Researcher: The surface this binder covers on FlgN, a flagellar protein from Thermotogota, is long and mostly helical, with hydrophobic side chains set among charged ones.

The target sequence is: MVQEVRELIEVFSEFENTVRENIELLKEQQQTMIDGEYDLFEELTFKQEEFDRKLRIIEQRRMTLSDSLCEALSLPEGSSILQIVERLGDEGRDLMISVTQMVEAIQELTFSRANLERMVQFQLSYIDFLQAGMSGTRKMQTYTPAGKSSNLRKTERFQGDG

The starting minibinder is: MSKKEKYEELTKEINKELDFLVKAYKIVYPFYKFVDKDKDGKKDDDKIIFDFRKALLKLFIFILKINSEKLEVFLKNIFGDDDE

How do they fit together?

Modeller: The binder's second helix runs along that surface, and its first helix lies alongside, near the target's E42, F46 and E49. All structures and binding outcomes here are computed, not measured.

Researcher: The first trial combines the binder mutations L18→R, L56→K and I78→R. What happens?

Modeller: Predicted binding is greatly reduced. In the first helix, R18 loses leucine's faint touch on the target's E49. In the second, K56 gives up target F41 but forms salt bridges with D39 and E42. Binder I78 sits against the target's F12, R62, I81 and M102, whereas arginine keeps only R62 and a backbone hydrogen bond to I81. Placing a positive charge beside R62 looks costly, though the three mutations share the result.

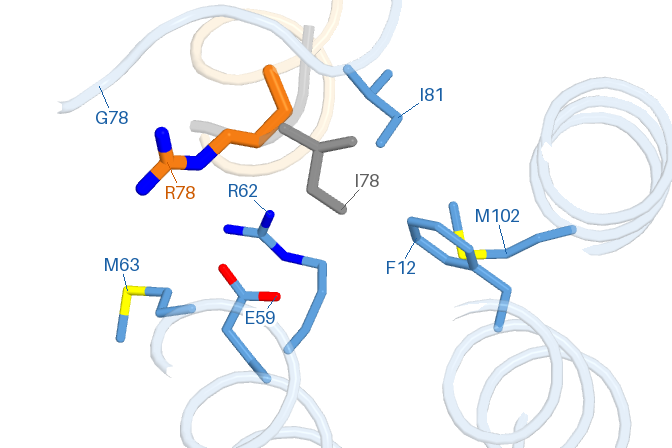
I78→R with target F12, R62, I81 and M102, showing the old side chain in gray, the new in orange and the target's residues in blue. Dashes in these pictures mark polar contacts in a single prediction; the text goes by what most predictions agree on, which may be fewer bonds.

Researcher: What about R53→L, I63→Y and S68→Y together?

Modeller: The calculation strongly disfavors them. All lie in the second helix. L53 only grazes the target's Y38, where arginine rested. Y63 adds a hydrogen bond to target Q48 and reaches L26, while Y68 lies against T110 and R113 but loses serine's hydrogen bond to R113. Binder Y25 and Y29 also lose contacts, so the bulky rings may disturb the fit, but no single cause is isolated.

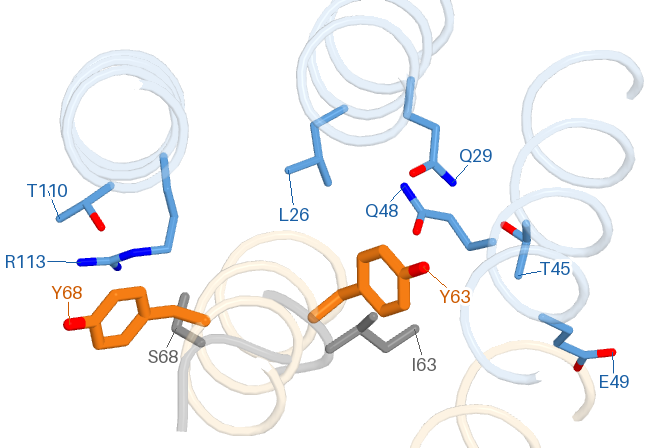
I63→Y and S68→Y with target L26, Q48, T110 and R113.

Researcher: And L57→Y alone?

Modeller: Predicted binding is essentially unchanged. Midway along the second helix, tyrosine keeps leucine's contacts with the target's F41, V120, Q123 and L124, and adds I127. There seems to be room for a ring but no reward for it, so the starting sequence remains the working design.

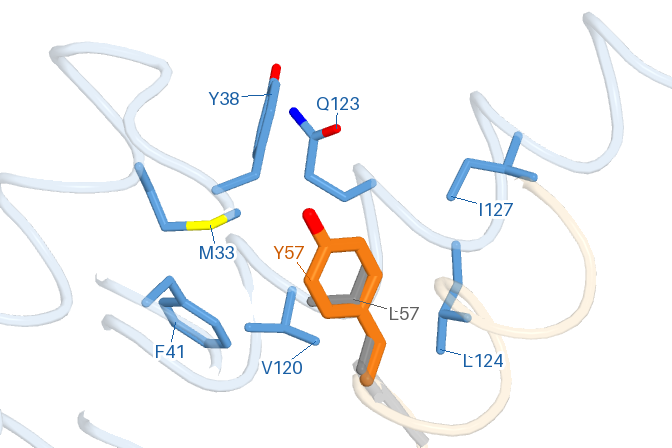
L57→Y with target F41, V120, Q123, L124 and I127.

Researcher: How does G80→S fare?

Modeller: It is neither favored nor disfavored. In the binder's tail, glycine skims the target's S80, and serine skims both that and G78. Binder K3 gains a hydrogen bond to the backbone of target G78, without evident benefit.

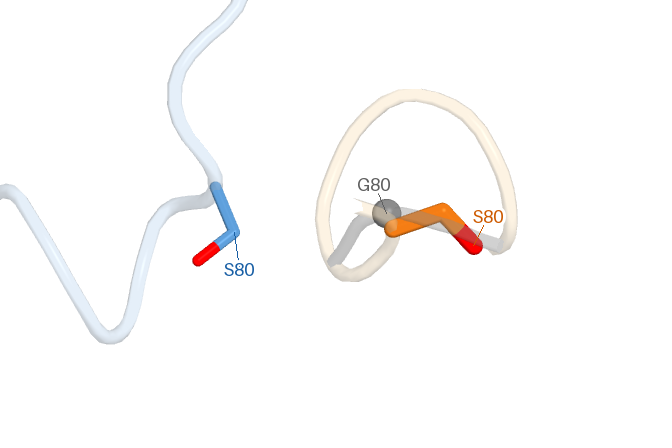
G80→S beside target S80.

Researcher: What does Y7→I do?

Modeller: The prediction stays about level. Early in the first helix, tyrosine only brushes the target's E59, and isoleucine finds no steady partner, so there seems little to lose in this pose.

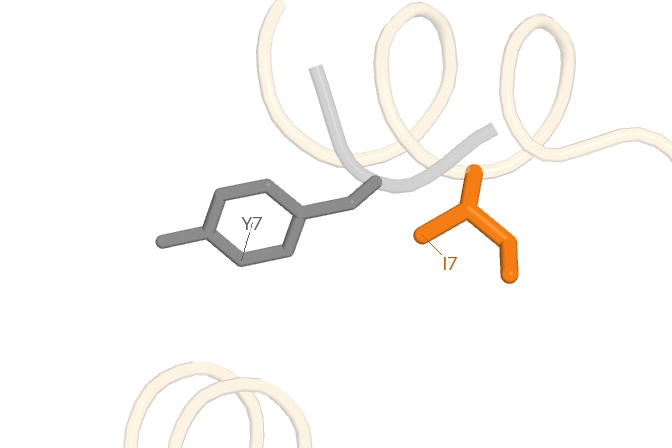
Y7→I, with the old binder laid onto the new pose and no target residue close enough to draw.

Researcher: What about I78→K?

Modeller: That design is expected to be a weaker binder. Lysine keeps the backbone hydrogen bond and contact with target I81, but loses F12 and M102 and brings its charge close to R62. Binder N77 also loses its hydrogen bond to target E59. As with arginine, I infer that a positive charge suits this largely hydrophobic pocket poorly.

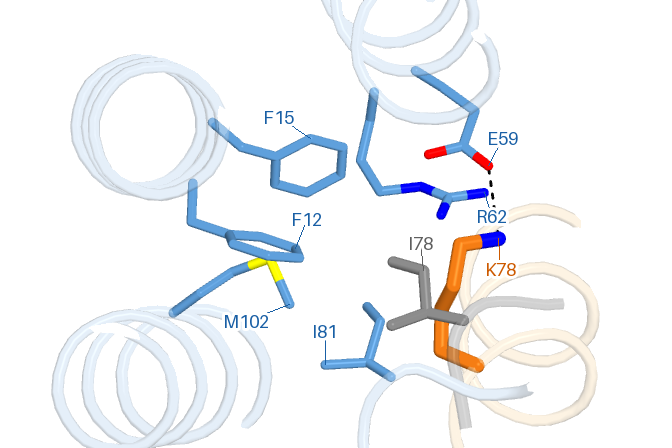
I78→K with target F12, R62, I81 and M102.

Researcher: And I78→V?

Modeller: Predicted binding holds about steady. Valine no longer reaches the target's M102 but keeps F12, R62, I81 and the backbone hydrogen bond. A smaller hydrophobic side chain apparently suffices, though the working design keeps isoleucine.

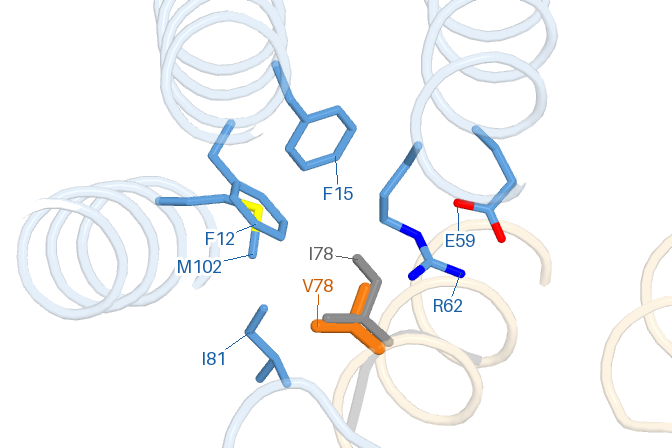
I78→V with target F12, R62, I81 and M102.

Researcher: Does K3→T matter?

Modeller: The calculation is indifferent to it. At the start of the first helix, neither lysine nor threonine makes a lasting contact with the target.

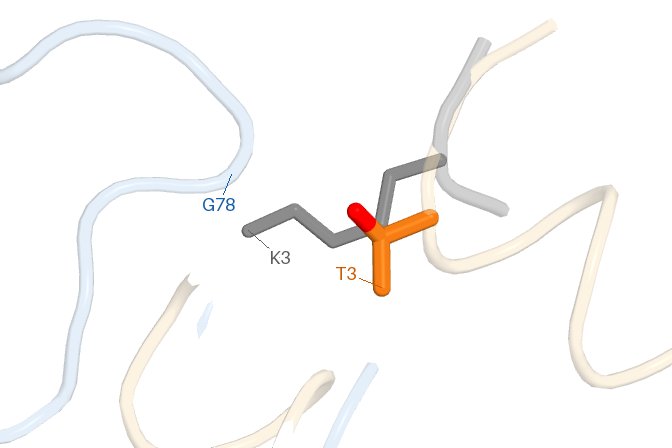
K3→T near target G78.

Researcher: What comes of L18→M, K33→R and L75→N together?

Modeller: This is expected to be a much weaker binder. M18 loses leucine's slight contact with target E49, and R33 preserves lysine's salt bridge with D39. Late in the second helix, L75 rests on the target's I106, but polar asparagine holds nothing steadily. The pose shifts too, taking binder L57 off target F41. Losing L75 is a plausible cause, though it is not isolated here.

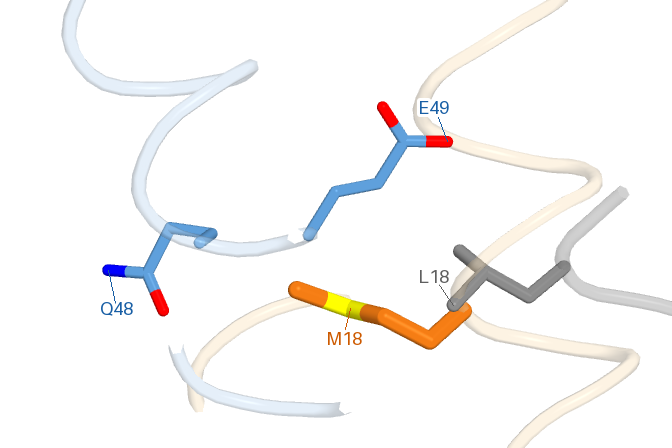
L18→M with target Q48 and E49.

Researcher: What about L75→P by itself?

Modeller: Predicted binding is sharply reduced. Proline also loses the target's I106, and nearby, binder I78 loses target R62 and F79 loses I81. Proline lacks the backbone NH that a helix needs, so it may both remove a hydrophobic contact and distort this end of the helix. The working design is still the starting one.

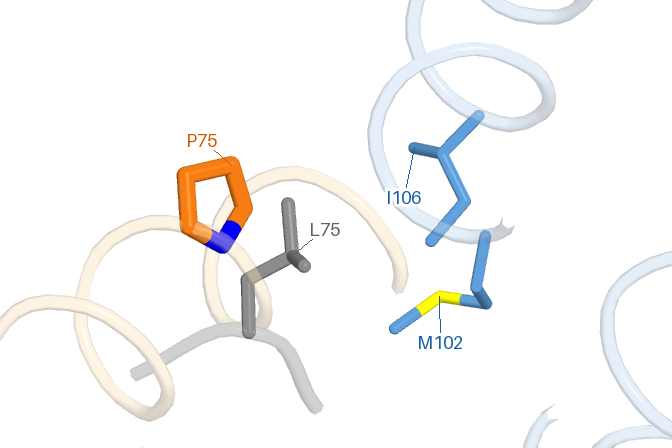
L75→P with target M102 and I106.

Researcher: How does K47→N turn out?

Modeller: The calculation favors it. Near the start of the second helix, lysine scarcely meets the target's Q131, whereas asparagine hydrogen-bonds to it. Binder D46 also settles against target M134. A short polar side chain may seat this end better than a long, flexible one. N47 enters the working design.

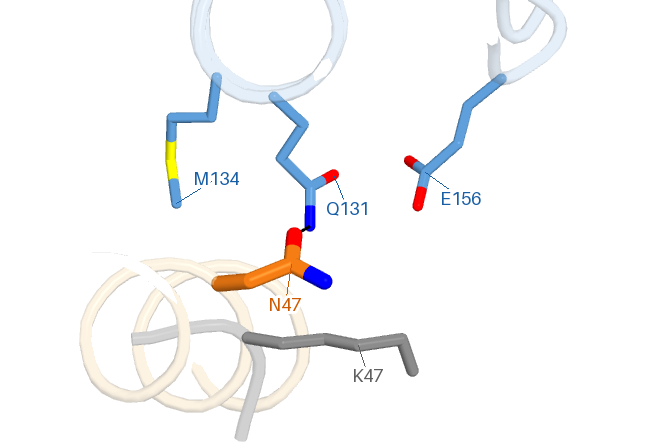
K47→N with target Q131 and M134.

Researcher: What do V22→F, D44→E and I78→L do to that design?

Modeller: Predicted binding is improved. In the first helix, F22 meets the target's F46 as valine does, now with an aromatic ring. Loop position 44 has no steady contact either way. L78 keeps target F12, R62, I81 and the backbone hydrogen bond but gives up F15 and M102, while binder L71 and F74 pick up F15. Better hydrophobic packing could explain the gain, but no one mutation can take the credit. All three are carried forward.

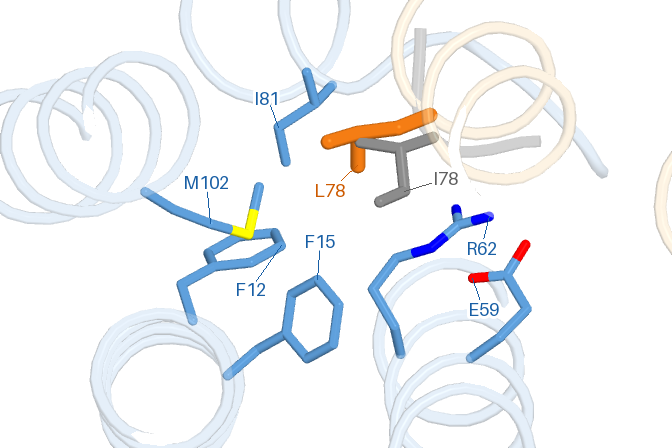
I78→L with target F12, F15, R62, I81 and M102.

Researcher: And F52→Y?

Modeller: There is no appreciable change in predicted binding. This second-helix phenylalanine has no steady target contact, and tyrosine's hydroxyl adds a hydrogen bond to target E42. That bond may merely replace one with water. F52 stays.

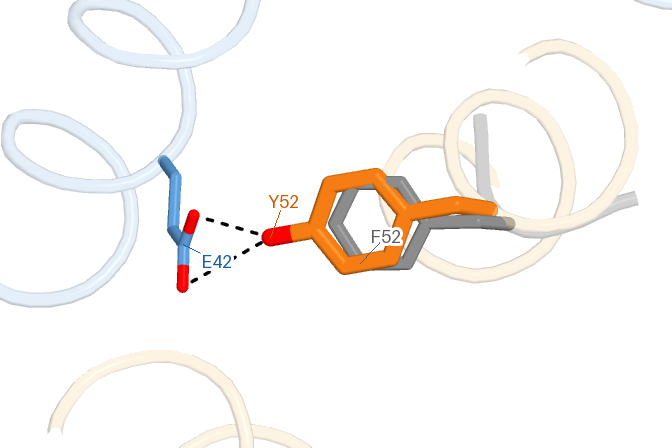
F52→Y with target E42.

Researcher: What about R53→K?

Modeller: The two come out about even in the calculation. Lysine lies against the target's Y38 as arginine does, suggesting that either long side chain serves. The working design keeps arginine.

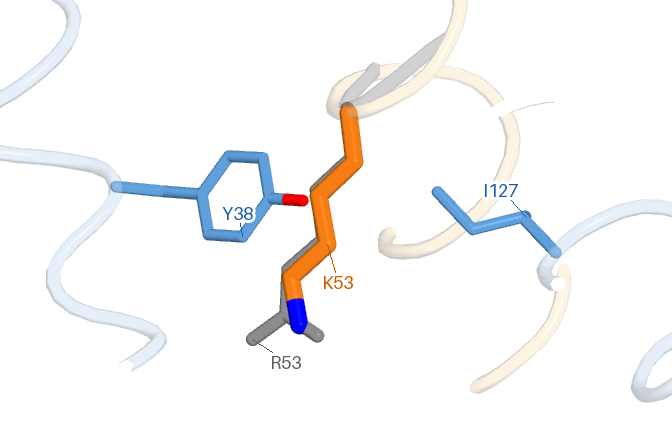
R53→K with target Y38 and I127.

Researcher: How does K70→V fare?

Modeller: It is disfavored by the calculation. From the second helix, lysine reaches the target's D52 and forms a salt bridge. Valine, short and uncharged, only grazes D52 and L55. The lost charge pair is the likely cost, and valine is also a poorer helix former. K70 stays.

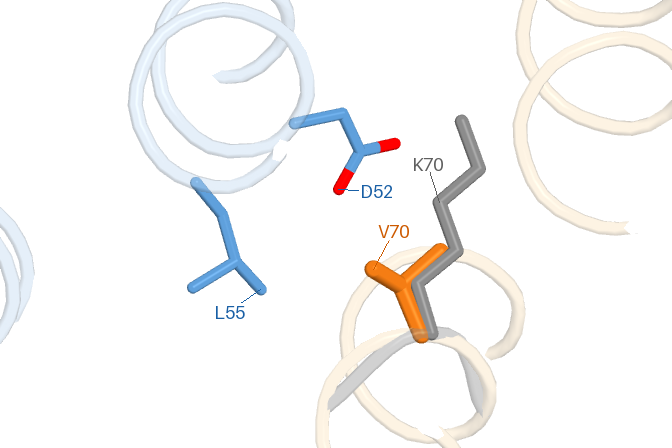
K70→V with target D52 and L55.

Researcher: And N47→S?

Modeller: Predicted binding is about the same. With serine, the hydrogen bond to the target's Q131 is made through the backbone. The earlier gain therefore may not need asparagine's amide specifically, since either small polar residue serves. N47 is retained.

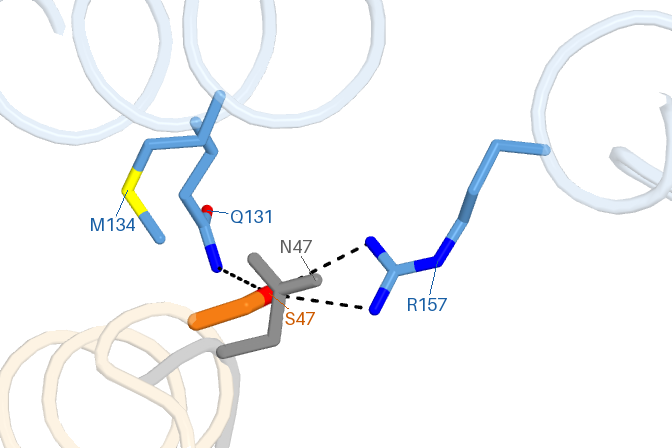
N47→S with target Q131 and M134.

Researcher: What does D83→N do?

Modeller: It leaves the prediction much as it is. Aspartate in the binder's tail only brushes the target's S80, and asparagine has no steady contact. This charge seems unimportant, and the mutation is not kept.

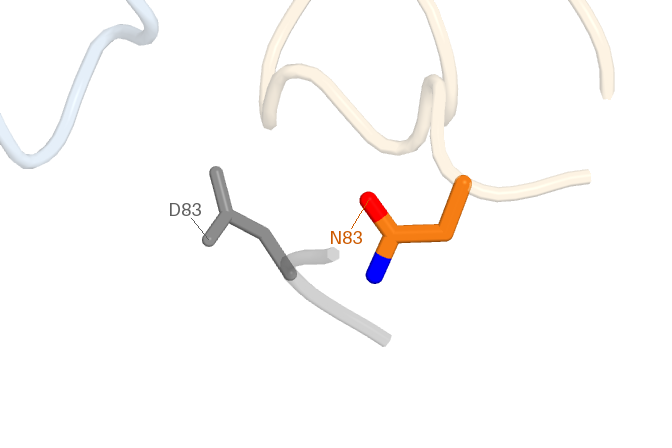
D83→N, with the old binder laid onto the new pose and no target residue close enough to draw.

Researcher: What about N77→Y?

Modeller: That design is expected to be a stronger binder. Near the end of the second helix, asparagine's hydrogen bond to the target's E59 gives way to tyrosine's light touch on R62 and G78, which hardly explains a gain. However, binder Y7 now hydrogen-bonds to E59, and binder K4 forms a salt bridge with target E77. The benefit may be indirect, through closer engagement of the first helix. Y77 joins the working design.

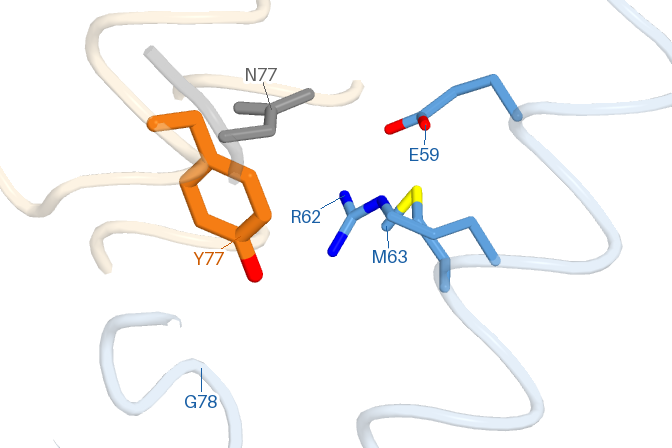
N77→Y with target E59, R62, M63 and G78.

Researcher: Which design is best overall?

Modeller: The one carrying V22→F, D44→E, K47→N, N77→Y and I78→L. It is expected to be a much stronger binder than the start, and its interface is predicted with confidence.

Its sequence is: MSKKEKYEELTKEINKELDFLFKAYKIVYPFYKFVDKDKDGKKEDDNIIFDFRKALLKLFIFILKINSEKLEVFLKYLFGDDDE

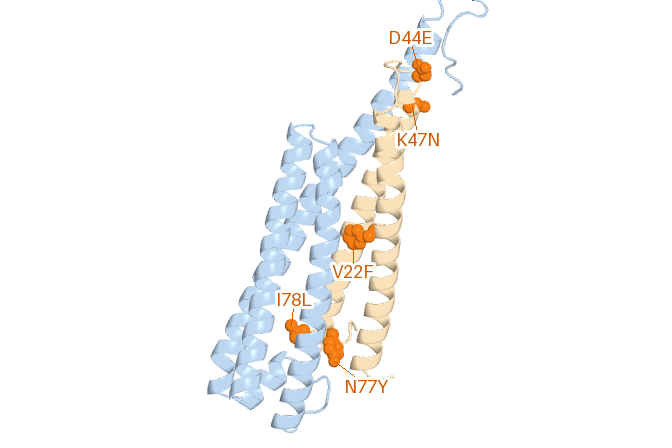
The whole final complex, with the target pale blue, the binder pale orange and the side chains that differ from the start as orange spheres.

Researcher: So what does this target want from a binder?

Modeller: The predictions favor an intact second helix with a hydrophobic face. Binder F50 covers the target's I127 and M134, while L57, F60 and I61 cover the patch around F41 and V120. Further along, L71, F74 and L75 meet target I106, and L78 and F79 gather around I81. Of these, only 57, 75 and 78 are probed directly. Position 57 accepts leucine or tyrosine, 75 does best as leucine among the residues tried, and 78 suits an aliphatic side chain.

Around that face, they favor a small polar residue at binder position 47 for target Q131, lysine at 70 for D52, and tyrosine at 77. In the final model, the first helix adds aromatic side chains near the target's E42, F46 and E49, and lysines that pair with its acidic residues.

The things to avoid are a positive charge at 78 beside target R62, proline or probably a polar residue at 75, and loss of the salt bridge at 70. Tyrosines at 63 and 68 are suspect, though tested only in combination. An extra contact alone, as at 52 or 57, need not improve predicted binding.